# Antibody Fv variants against N(4)-acetylcytidine amidohydrolase

The target is N(4)-acetylcytidine amidohydrolase from Enterobacteriaceae.

Target sequence: MQPNDITFFQRFQNDILAGRKTITIRDASESHFKAGDVLRVGRFEDDGYFCTIEVTGTSTVTLDTLNEKHAQQENMSLDELKRVIAEIYPNQTQFYVIDFKCL

Starting Fv, with heavy (HC) and light (LC) chains each numbered sequentially: VH: EVQLVQSGAEVKKPGSSVKVSCKASGGTFNDYNISWVRQAPGQGLEWMGVILPILGITNYAQKFQGRVTITADESTSTAYMELSSLRSEDTAVYYCARSAFNTTGYDYWGQGTLVTVSS VL: NFMLTQPHSVSESPGKTVTISCTRSSGSIGKNYVQWYQQRPGSAPTTVIYENSKRPSGVPDRFSGSIDSSSNSASLTISGLKTEDEADYYCQSADRKKIIEVFGGGTKLTVL

In silico complex, binder last:
């Protein structure tokens, strides 16, 4: 069984599968993905595989440059998006946007 | 004025379960994370797990995985920790503690709940 | 996962300064905040340092916290020691991506 390449909290699984969530925002430790990469996706909670995604683009962002397009692609309000990022990455300012589609 | 008030001491038999409550007053309940920490007699502090409302998850220390369940009831501003399959080494004072989002530092601690496991 | 290592005990005379170390076994100490808790016998812990070096309201400025990236450690420094500072002290840190929290083993401070 191949290991998963990336995980998401279970609360996001249905949004990813339905195409409502099409980006993820990560720190430098996950800045190595590039367009064309095919990733196995698991749940953070149990590492259970639930889909495969293709990376369609990458870019960078800071909390100050996050905007309503990012929030729409994340399927949440901009305020909620900023709170989620700050909860996961409380001491960081540079982030990496990974655009993807569910295969 | 922020307070975390825990339920009272309990005496339990091996193999049973205990559920400790932690009622928060002051502030908005979902603005904070609640962690559970225990301390066996004469021992140090041991992290058990946390509930994180903004992420919508709980997580547990590997040692307690499968035996501990942390829940919350927003309508009563109360968090719960349930530990099952109790053994004598689970005798400890159990604390709840809260932290603001984007920090792991606790700003308030509950008073502690002594759970004694004896036959 | 990682460990935080503290000395088992330290002692010093009133009026003097003591430093309690907290060394992280893996991952950078600087990537996650370090907290320090004081616990007197029979009492719940209280926070004396959060976010590496900040003091909660009511904590005297003779308590200070610091980070040393080269030794991958944190330190709690207490100057002007008073007998009331005699307590157990715990450092705490986390791995926010794995959502785990870790306490050091604790240090018993004796003020002689």
């Amino acid at each position: 069984m191949q290991p998963n390449d990336i995980t998401f909290f279970q609360r996001f699984q249905n949004d990813i599968l339905a195409g409502r969530k099409t980006i993820t925002i990560r720190d430098a430790s996950e800045s190595h993905f590039k367009a064309g990469d095919v990733l196995r996706v698991g749940r953070f909670e149990d590492d259970g595989y639930f889909c495969t995604i293709e990376v369609t683009g990458t870019s960078t962002v800071t909390l100050d440059t996050l905007n309503e397009k990012h929030a729409q692609q994340e399927n949440m309000s901009l305020d909620e998006l900023k709170r989620v990022i700050a909860e996961i990455y409380p001491n960081q300012t540079q982030f990496y946007v990974i655009d993807f589609k569910c295969l | 004025e922020v307070q975390l008030v825990q339920s009272g001491a309990e005496v339990k038999k091996p193999g049973s379960s205990v559920k400790v409550s932690c009622k928060a007053s002051g502030g908005t309940f979902n603005d904070y994370n609640i962690s559970w920490v225990r301390q066996a007699p004469g021992q140090g502090l041991e992290w058990m797990g946390v509930i994180l409302p903004i992420l919508g998850i709980t997580n547990y220390a590997q040692k307690f995985q499968g035996r501990v369940t942390i829940t919350a009831d927003e309508s009563t501003s109360t968090a719960y920790m349930e530990l099952s399959s109790l053994r004598s080494e689970d005798t400890a004072v159990y604390y709840c503690a809260r932290s603001a989002f984007n920090t792991t530092g606790y700003d308030y601690w509950g008073q502690g709940t002594l759970v004694t496991v004896s036959s | 996962n990682f460990m935080l290592t503290q000395p088992h005990s330290v002692s010093e005379s009133p009026g003097k300064t003591v430093t309690i170390s907290c060394t992280r076994s893996s991952g950078s100490i600087g990537k996650n905040y370090v907290q320090w808790y004081q616990q007197r016998p029979g009492s719940a812990p209280t926070t004396v340092i959060y976010e590496n070096s900040k003091r909660p309201s009511g904590v005297p400025d003779r308590f200070s916290g610091s980070i040393d990236s080269s030794s991958n450690s944190a330190s709690l420094t207490i100057s002007g020691l008073k007998t009331e500072d005699e307590a157990d002290y715990y450092c705490q840190s986390a791995d926010r991506k794995k959502i785990i929290e870790v306490f050091g083993g604790g240090t018993k401070l004796t003020v002689l």

All structures and binding outcomes here are computed predictions, not measurements.

## CDR-H2 and the light-chain loops

Trial 1 applies HC Gly56Glu/HC Ile57Leu/LC Lys31Ser to the starting Fv, which serves as the first template, or running best. HC Ile57 rests on target Phe9 and Phe44, while HC Gly56 and LC Lys31 graze target Arg11 and Asn91, respectively. The set is predicted to improve binding and becomes the template. HC Leu57 keeps both phenylalanines and adds target Glu45, the other two new residues make only faint contact, and HC Leu55 loses target Glu87 and Ile88. Leucine's different branching may suit this patch, but no single replacement can take the credit.

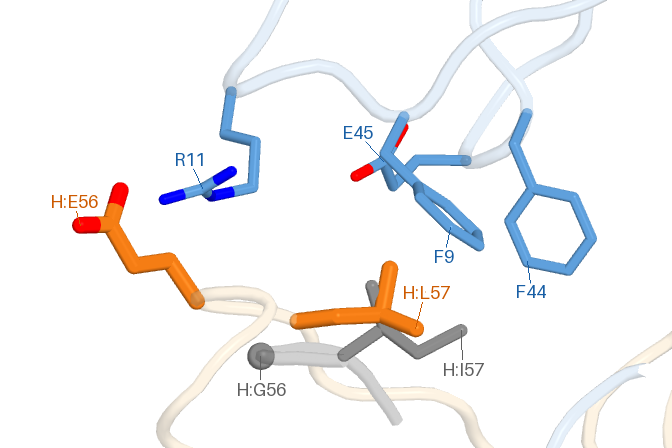
HC Ile57Leu/HC Gly56Glu near target Phe9, Arg11, Phe44 and Glu45, with old side chains gray, new ones orange and target residues blue. In every panel, a dashed line is a polar contact in that particular model; the text counts only contacts that most of the models share.

Trial 2 makes LC Ile99Thr, where the isoleucine lies against target Phe9, Phe44 and Ile88. The replacement is predicted to impair binding severely and is dropped. No reliable pose emerges, but a smaller, polar side chain probably covers this hydrophobic patch poorly.

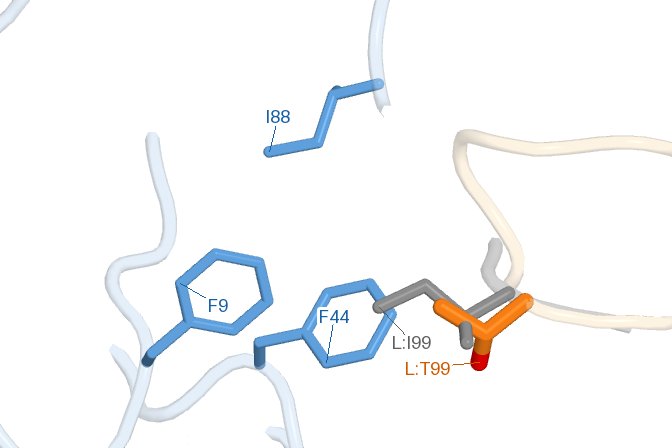
LC Ile99Thr beside target Phe9, Phe44 and Ile88.

Trial 3 combines HC Leu52Asp/LC Tyr33Arg/LC Arg96Lys. HC Leu52 brushes target Glu87, and LC Tyr33 contacts target Pro90 and hydrogen-bonds to Asn91. LC Arg96 holds target Glu87 by a salt bridge and a bond to its backbone, and also touches Ile88 and Pro90. A large impairment of binding is predicted, so the template stands. The variant cannot be placed with confidence. Repulsion between the aspartate and target Glu87, or loss of the light-chain bonds, could contribute.

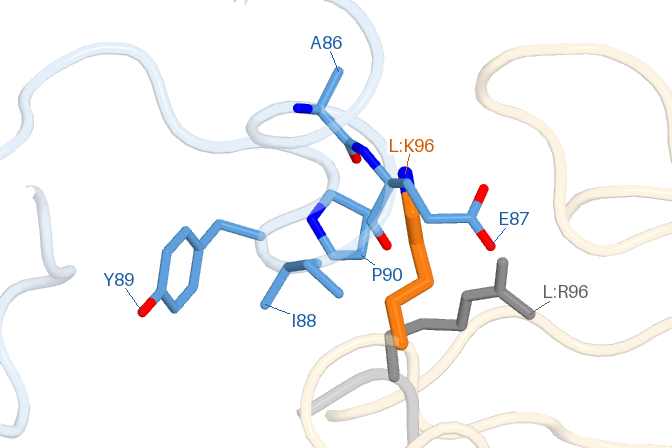
LC Arg96Lys, overlaid on the template's pose, with target Ala86 through Pro90.

Trial 4 tries HC Leu52Ile alone, changing the leucine that just reaches target Glu87. This is predicted to improve binding greatly, and it is carried forward. HC Ile52 now packs against that glutamate and HC Leu55 regains it, although HC Leu55 loses target Val84 and LC Arg96 loses target Ile88. Branching closer to the backbone may fit the nonpolar stem of the glutamate more snugly.

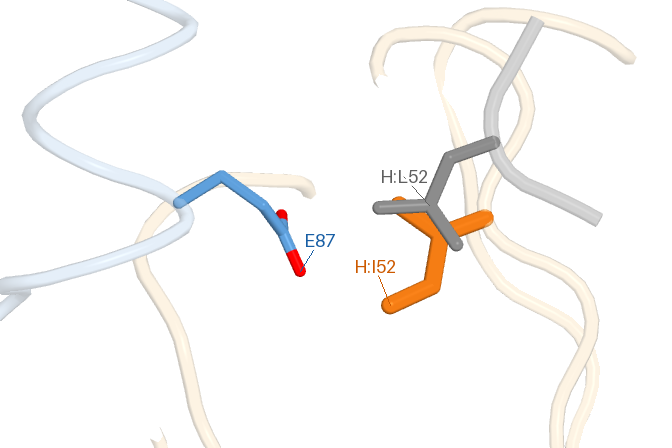
HC Leu52Ile next to target Glu87.

Trial 5 introduces HC Ile54Phe/HC Leu55Thr/HC Phe101Asn. HC Ile54 sits on target Arg83, Val84 and Glu87, with a backbone hydrogen bond to Arg11. HC Leu55 touches target Phe9 and Glu87, and HC Phe101 touches target Arg83. The combination is predicted to impair binding sharply and is set aside. With no dependable pose, the cause is uncertain: a ring may crowd the target helix, while two polar replacements remove hydrophobic surface.

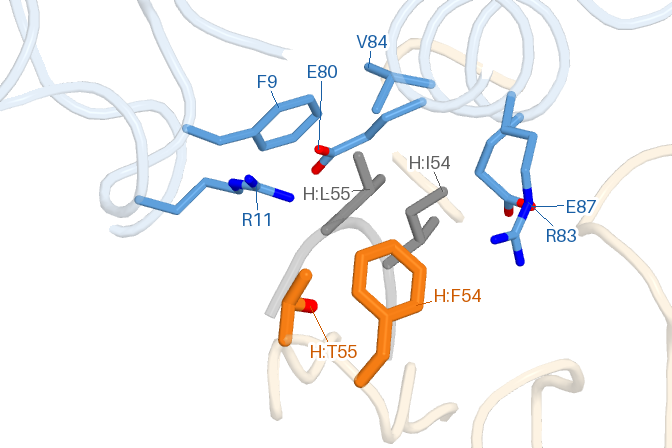
HC Ile54Phe/HC Leu55Thr, overlaid on the template's pose, with target Phe9, Arg11, Arg83, Val84 and Glu87.

## Around target Phe44 and Asn91

Trial 6 makes HC Leu57Ala/LC Asn32Ser/LC Ile99Trp. HC Leu57 and LC Ile99 share target Phe9 and Phe44, the leucine also reaching Glu45, and LC Asn32 skims target Asn91. Together the replacements are predicted to impair binding, and none is kept. HC Ala57 retains only target Phe9, LC Ser32 has no stable contact, and LC Trp99 adds target Glu87 and Ile88. The alanine may leave the aromatic patch underpacked, or the tryptophan may be too bulky.

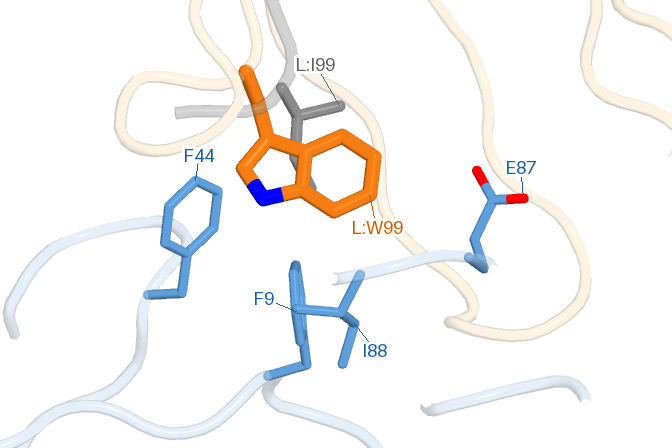
LC Ile99Trp with target Phe9, Phe44, Glu87 and Ile88.

Trial 7 is LC Lys98Arg, at a lysine in glancing contact with target Phe44. Predicted binding is essentially unchanged, and the template keeps lysine. The arginine is equally peripheral, which probably explains why exchanging one positive residue for another matters little.

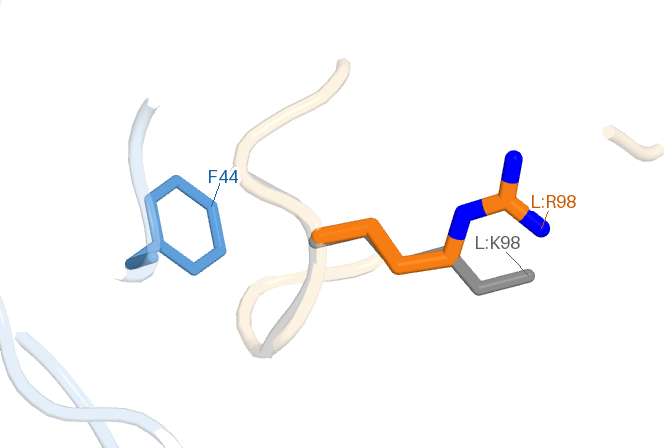
LC Lys98Arg near target Phe44.

Trial 8 is HC Asn59Phe, at another residue on the fringe of target Phe44. It is predicted to impair binding strongly and is discarded. There is no trustworthy pose to explain this, though the site may lack room for a ring.

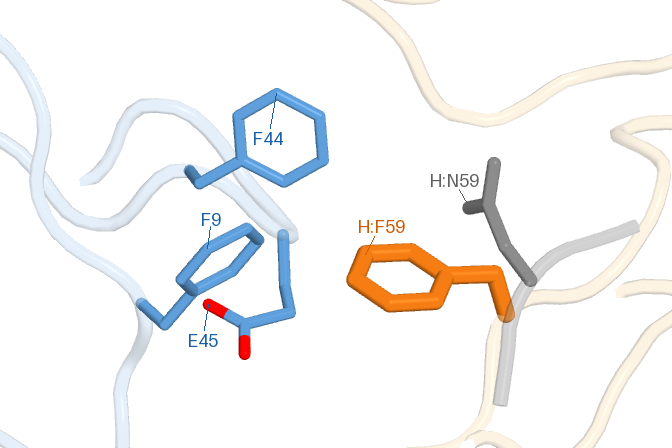
HC Asn59Phe with target Phe9, Phe44 and Glu45.

Trial 9 makes LC Gly30Asp, where the glycine backbone hydrogen-bonds to target Asn91. Modelled binding stays about level, so glycine remains. The aspartate only grazes that asparagine, suggesting that the lost bond contributes little.

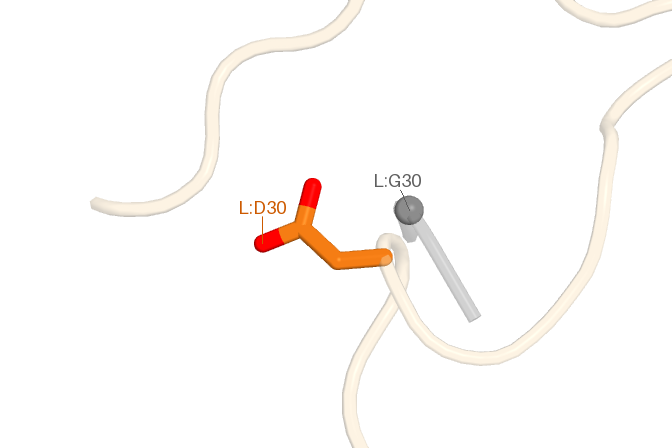
LC Gly30Asp, with no target residue close enough to be drawn.

## The target's Glu87 helix and surrounding loops

Trial 10 tests HC Ile54Glu, replacing the side chain that spans target Arg83, Val84 and Glu87. The replacement is predicted to impair binding greatly and is not retained. HC Glu54 keeps the backbone bond to target Arg11 and forms a salt bridge with Arg83, but HC Asp31 loses its own bridge to that arginine. The new charge also lies near target Glu80. Trading one salt bridge for another probably cannot pay for this repulsion and the lost packing.

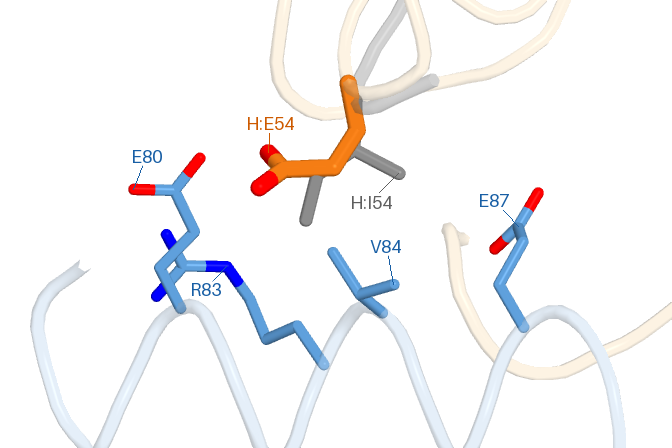
HC Ile54Glu among target Glu80, Arg83, Val84 and Glu87.

Trial 11 tests HC Ala100Lys, at a CDR-H3 residue with no persistent target contact. Binding is predicted to improve, and this variant becomes the template. The lysine itself only brushes target Glu87, but HC Phe101 gains target Ala86 and HC Asn102 gains a backbone hydrogen bond to target Glu87. LC Arg96 gives up its bonds to that glutamate and its contact with target Pro90. The benefit may come from a resettled CDR-H3 and added positive charge near the glutamate.

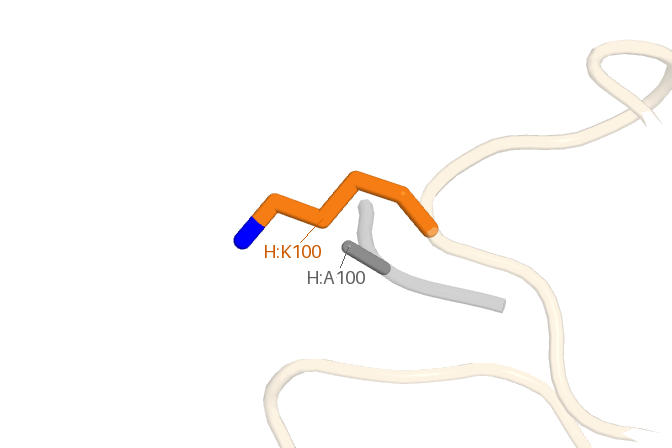
HC Ala100Lys, with no target residue near enough to be shown.

Trial 12 combines HC Leu55Phe/HC Asn102Tyr/LC Ile99Trp. HC Leu55 contacts target Phe9, Glu87 and Ile88, HC Asn102 leans on and bonds to target Glu87, and LC Ile99 covers target Phe9 and Phe44. The set is predicted to impair binding heavily, leaving the template as it is. HC Phe55 adds target Phe12 and Val84, and LC Trp99 adds target Glu87 and Ile88. HC Tyr102 keeps only the backbone bond, and HC Ile54 loses target Glu87. Three larger rings may distort the fit even while touching more of the surface.

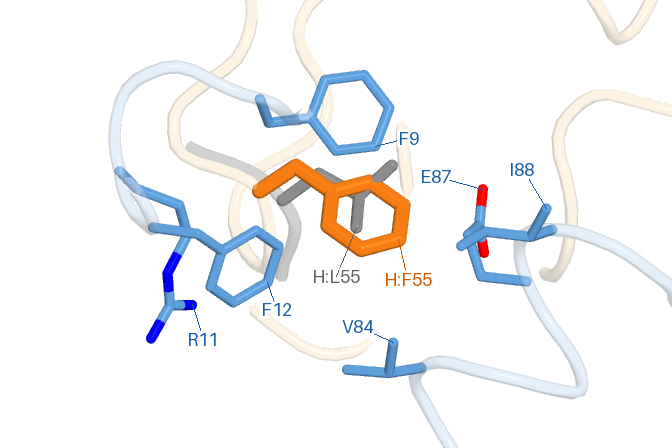
HC Leu55Phe with target Phe9, Arg11, Phe12, Val84, Glu87 and Ile88.

Trial 13 makes HC Ile54Tyr, where the isoleucine still rests on target Arg83, Val84 and Glu87. The prediction is a severe impairment of binding, and isoleucine stays. The tyrosine preserves the backbone bond to target Arg11 but packs only against Arg83. Like glutamate, it loses target Val84 and Glu87, so a compact aliphatic shape appears to suit this helix face.

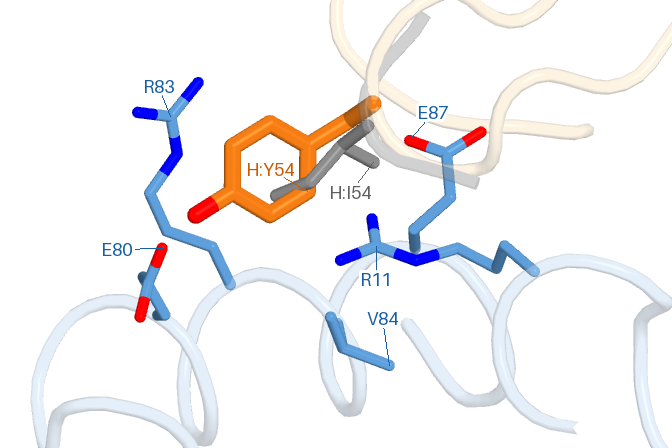
HC Ile54Tyr with target Arg11, Glu80, Arg83, Val84 and Glu87.

Trial 14 is LC Lys97Trp, replacing a lysine that hydrogen-bonds to target Ser29. It is predicted to impair binding greatly and is dropped. The tryptophan lies against target Asp27, Ser29 and Tyr89 without that bond. Elsewhere, LC Tyr33 gains a hydrogen bond to target Asn91 and HC Thr104 loses target Pro90. This polar, acidic site probably prefers a flexible, positively charged donor.

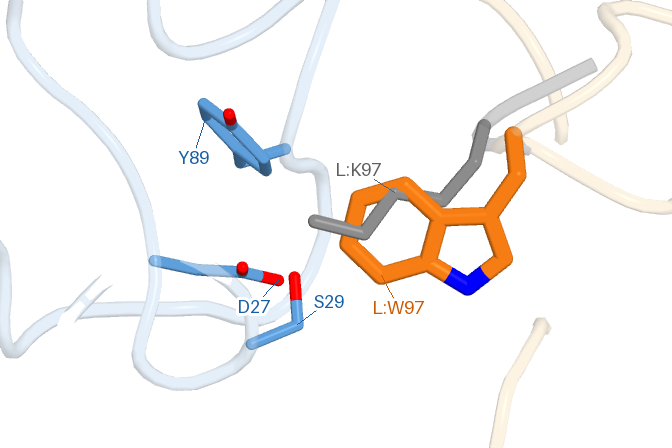
LC Lys97Trp beside target Asp27, Ser29 and Tyr89.

Trial 15 makes HC Phe101Leu, where the ring covers target Ala86, Glu87 and Pro90. Leucine is predicted to impair binding, so the template holds. It scarcely reaches target Glu87, and HC Thr104 again loses target Pro90. A broad ring seems better able to span the end of the helix and the following loop.

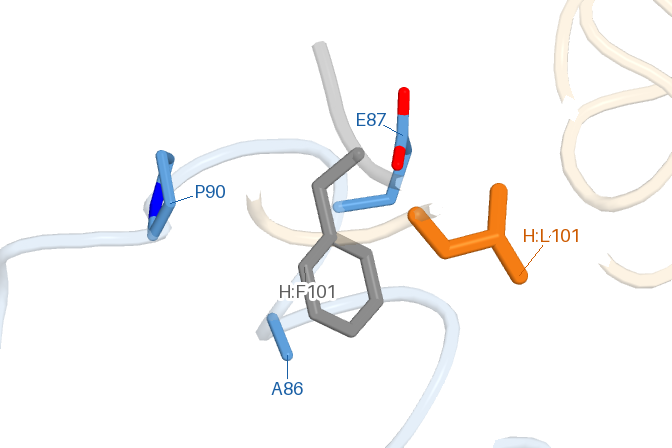
HC Phe101Leu with target Ala86, Glu87 and Pro90.

Trial 16 is HC Asn33Tyr, at the CDR-H1 asparagine that hydrogen-bonds to target Glu87. The replacement is predicted to impair binding severely and is not kept. No reliable pose results, but tyrosine is plausibly too long to reproduce the small amide's bond.

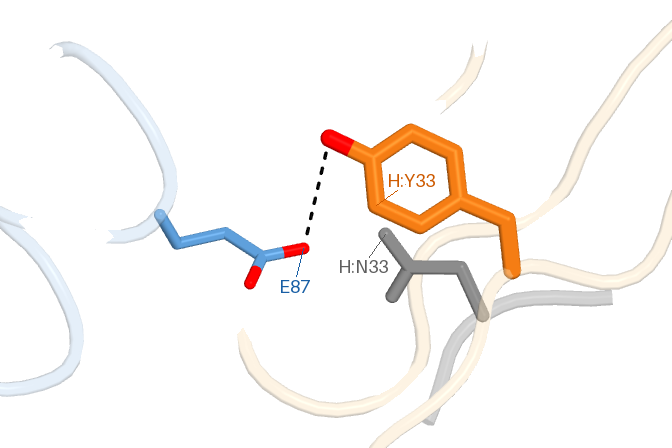
HC Asn33Tyr next to target Glu87.

## The whole interface

The best design is the template from trial 11, carrying HC Leu52Ile/HC Gly56Glu/HC Ile57Leu/HC Ala100Lys/LC Lys31Ser. Together these are predicted to improve binding greatly over the start, with a confidently modelled interface.

Final Fv: VH: EVQLVQSGAEVKKPGSSVKVSCKASGGTFNDYNISWVRQAPGQGLEWMGVIIPILELTNYAQKFQGRVTITADESTSTAYMELSSLRSEDTAVYYCARSKFNTTGYDYWGQGTLVTVSS VL: NFMLTQPHSVSESPGKTVTISCTRSSGSIGSNYVQWYQQRPGSAPTTVIYENSKRPSGVPDRFSGSIDSSSNSASLTISGLKTEDEADYYCQSADRKKIIEVFGGGTKLTVL

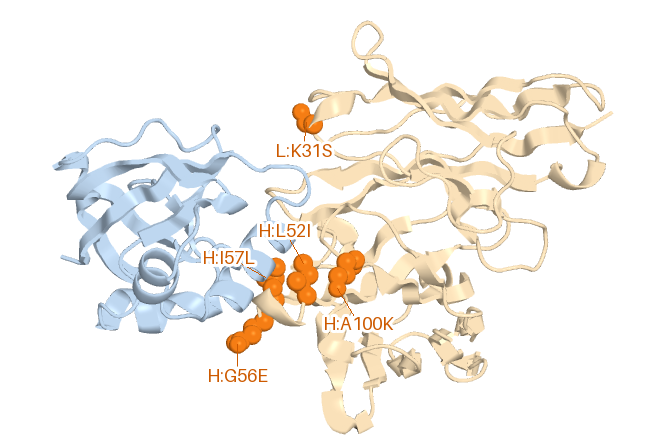
The final complex, with the target pale blue, the binder pale orange and side chains that differ from the start as orange spheres.

The predictions favor a binder that encloses target Glu87 and its helix, with isoleucines at HC 52 and 54, a phenyl ring at HC 101, hydrogen bonds from HC Asn33 and the HC Asn102 backbone, and lysine nearby at HC 100. Over the target's Phe9 and Phe44 patch they favor medium aliphatic side chains: HC Leu55, HC Leu57 and LC Ile99. Near target Asp27 and Ser29 they favor positive charge, with LC Arg96 bridging to the aspartate and LC Lys97 bonding to the serine.

LC 30 and 98 tolerate the replacements tried. The predictions disfavor rings at HC 33, 54 and 59 or LC 97, an acid at HC 54, and a small polar residue at LC 99. A close fit appears to matter more here than the extra contacts of a larger side chain.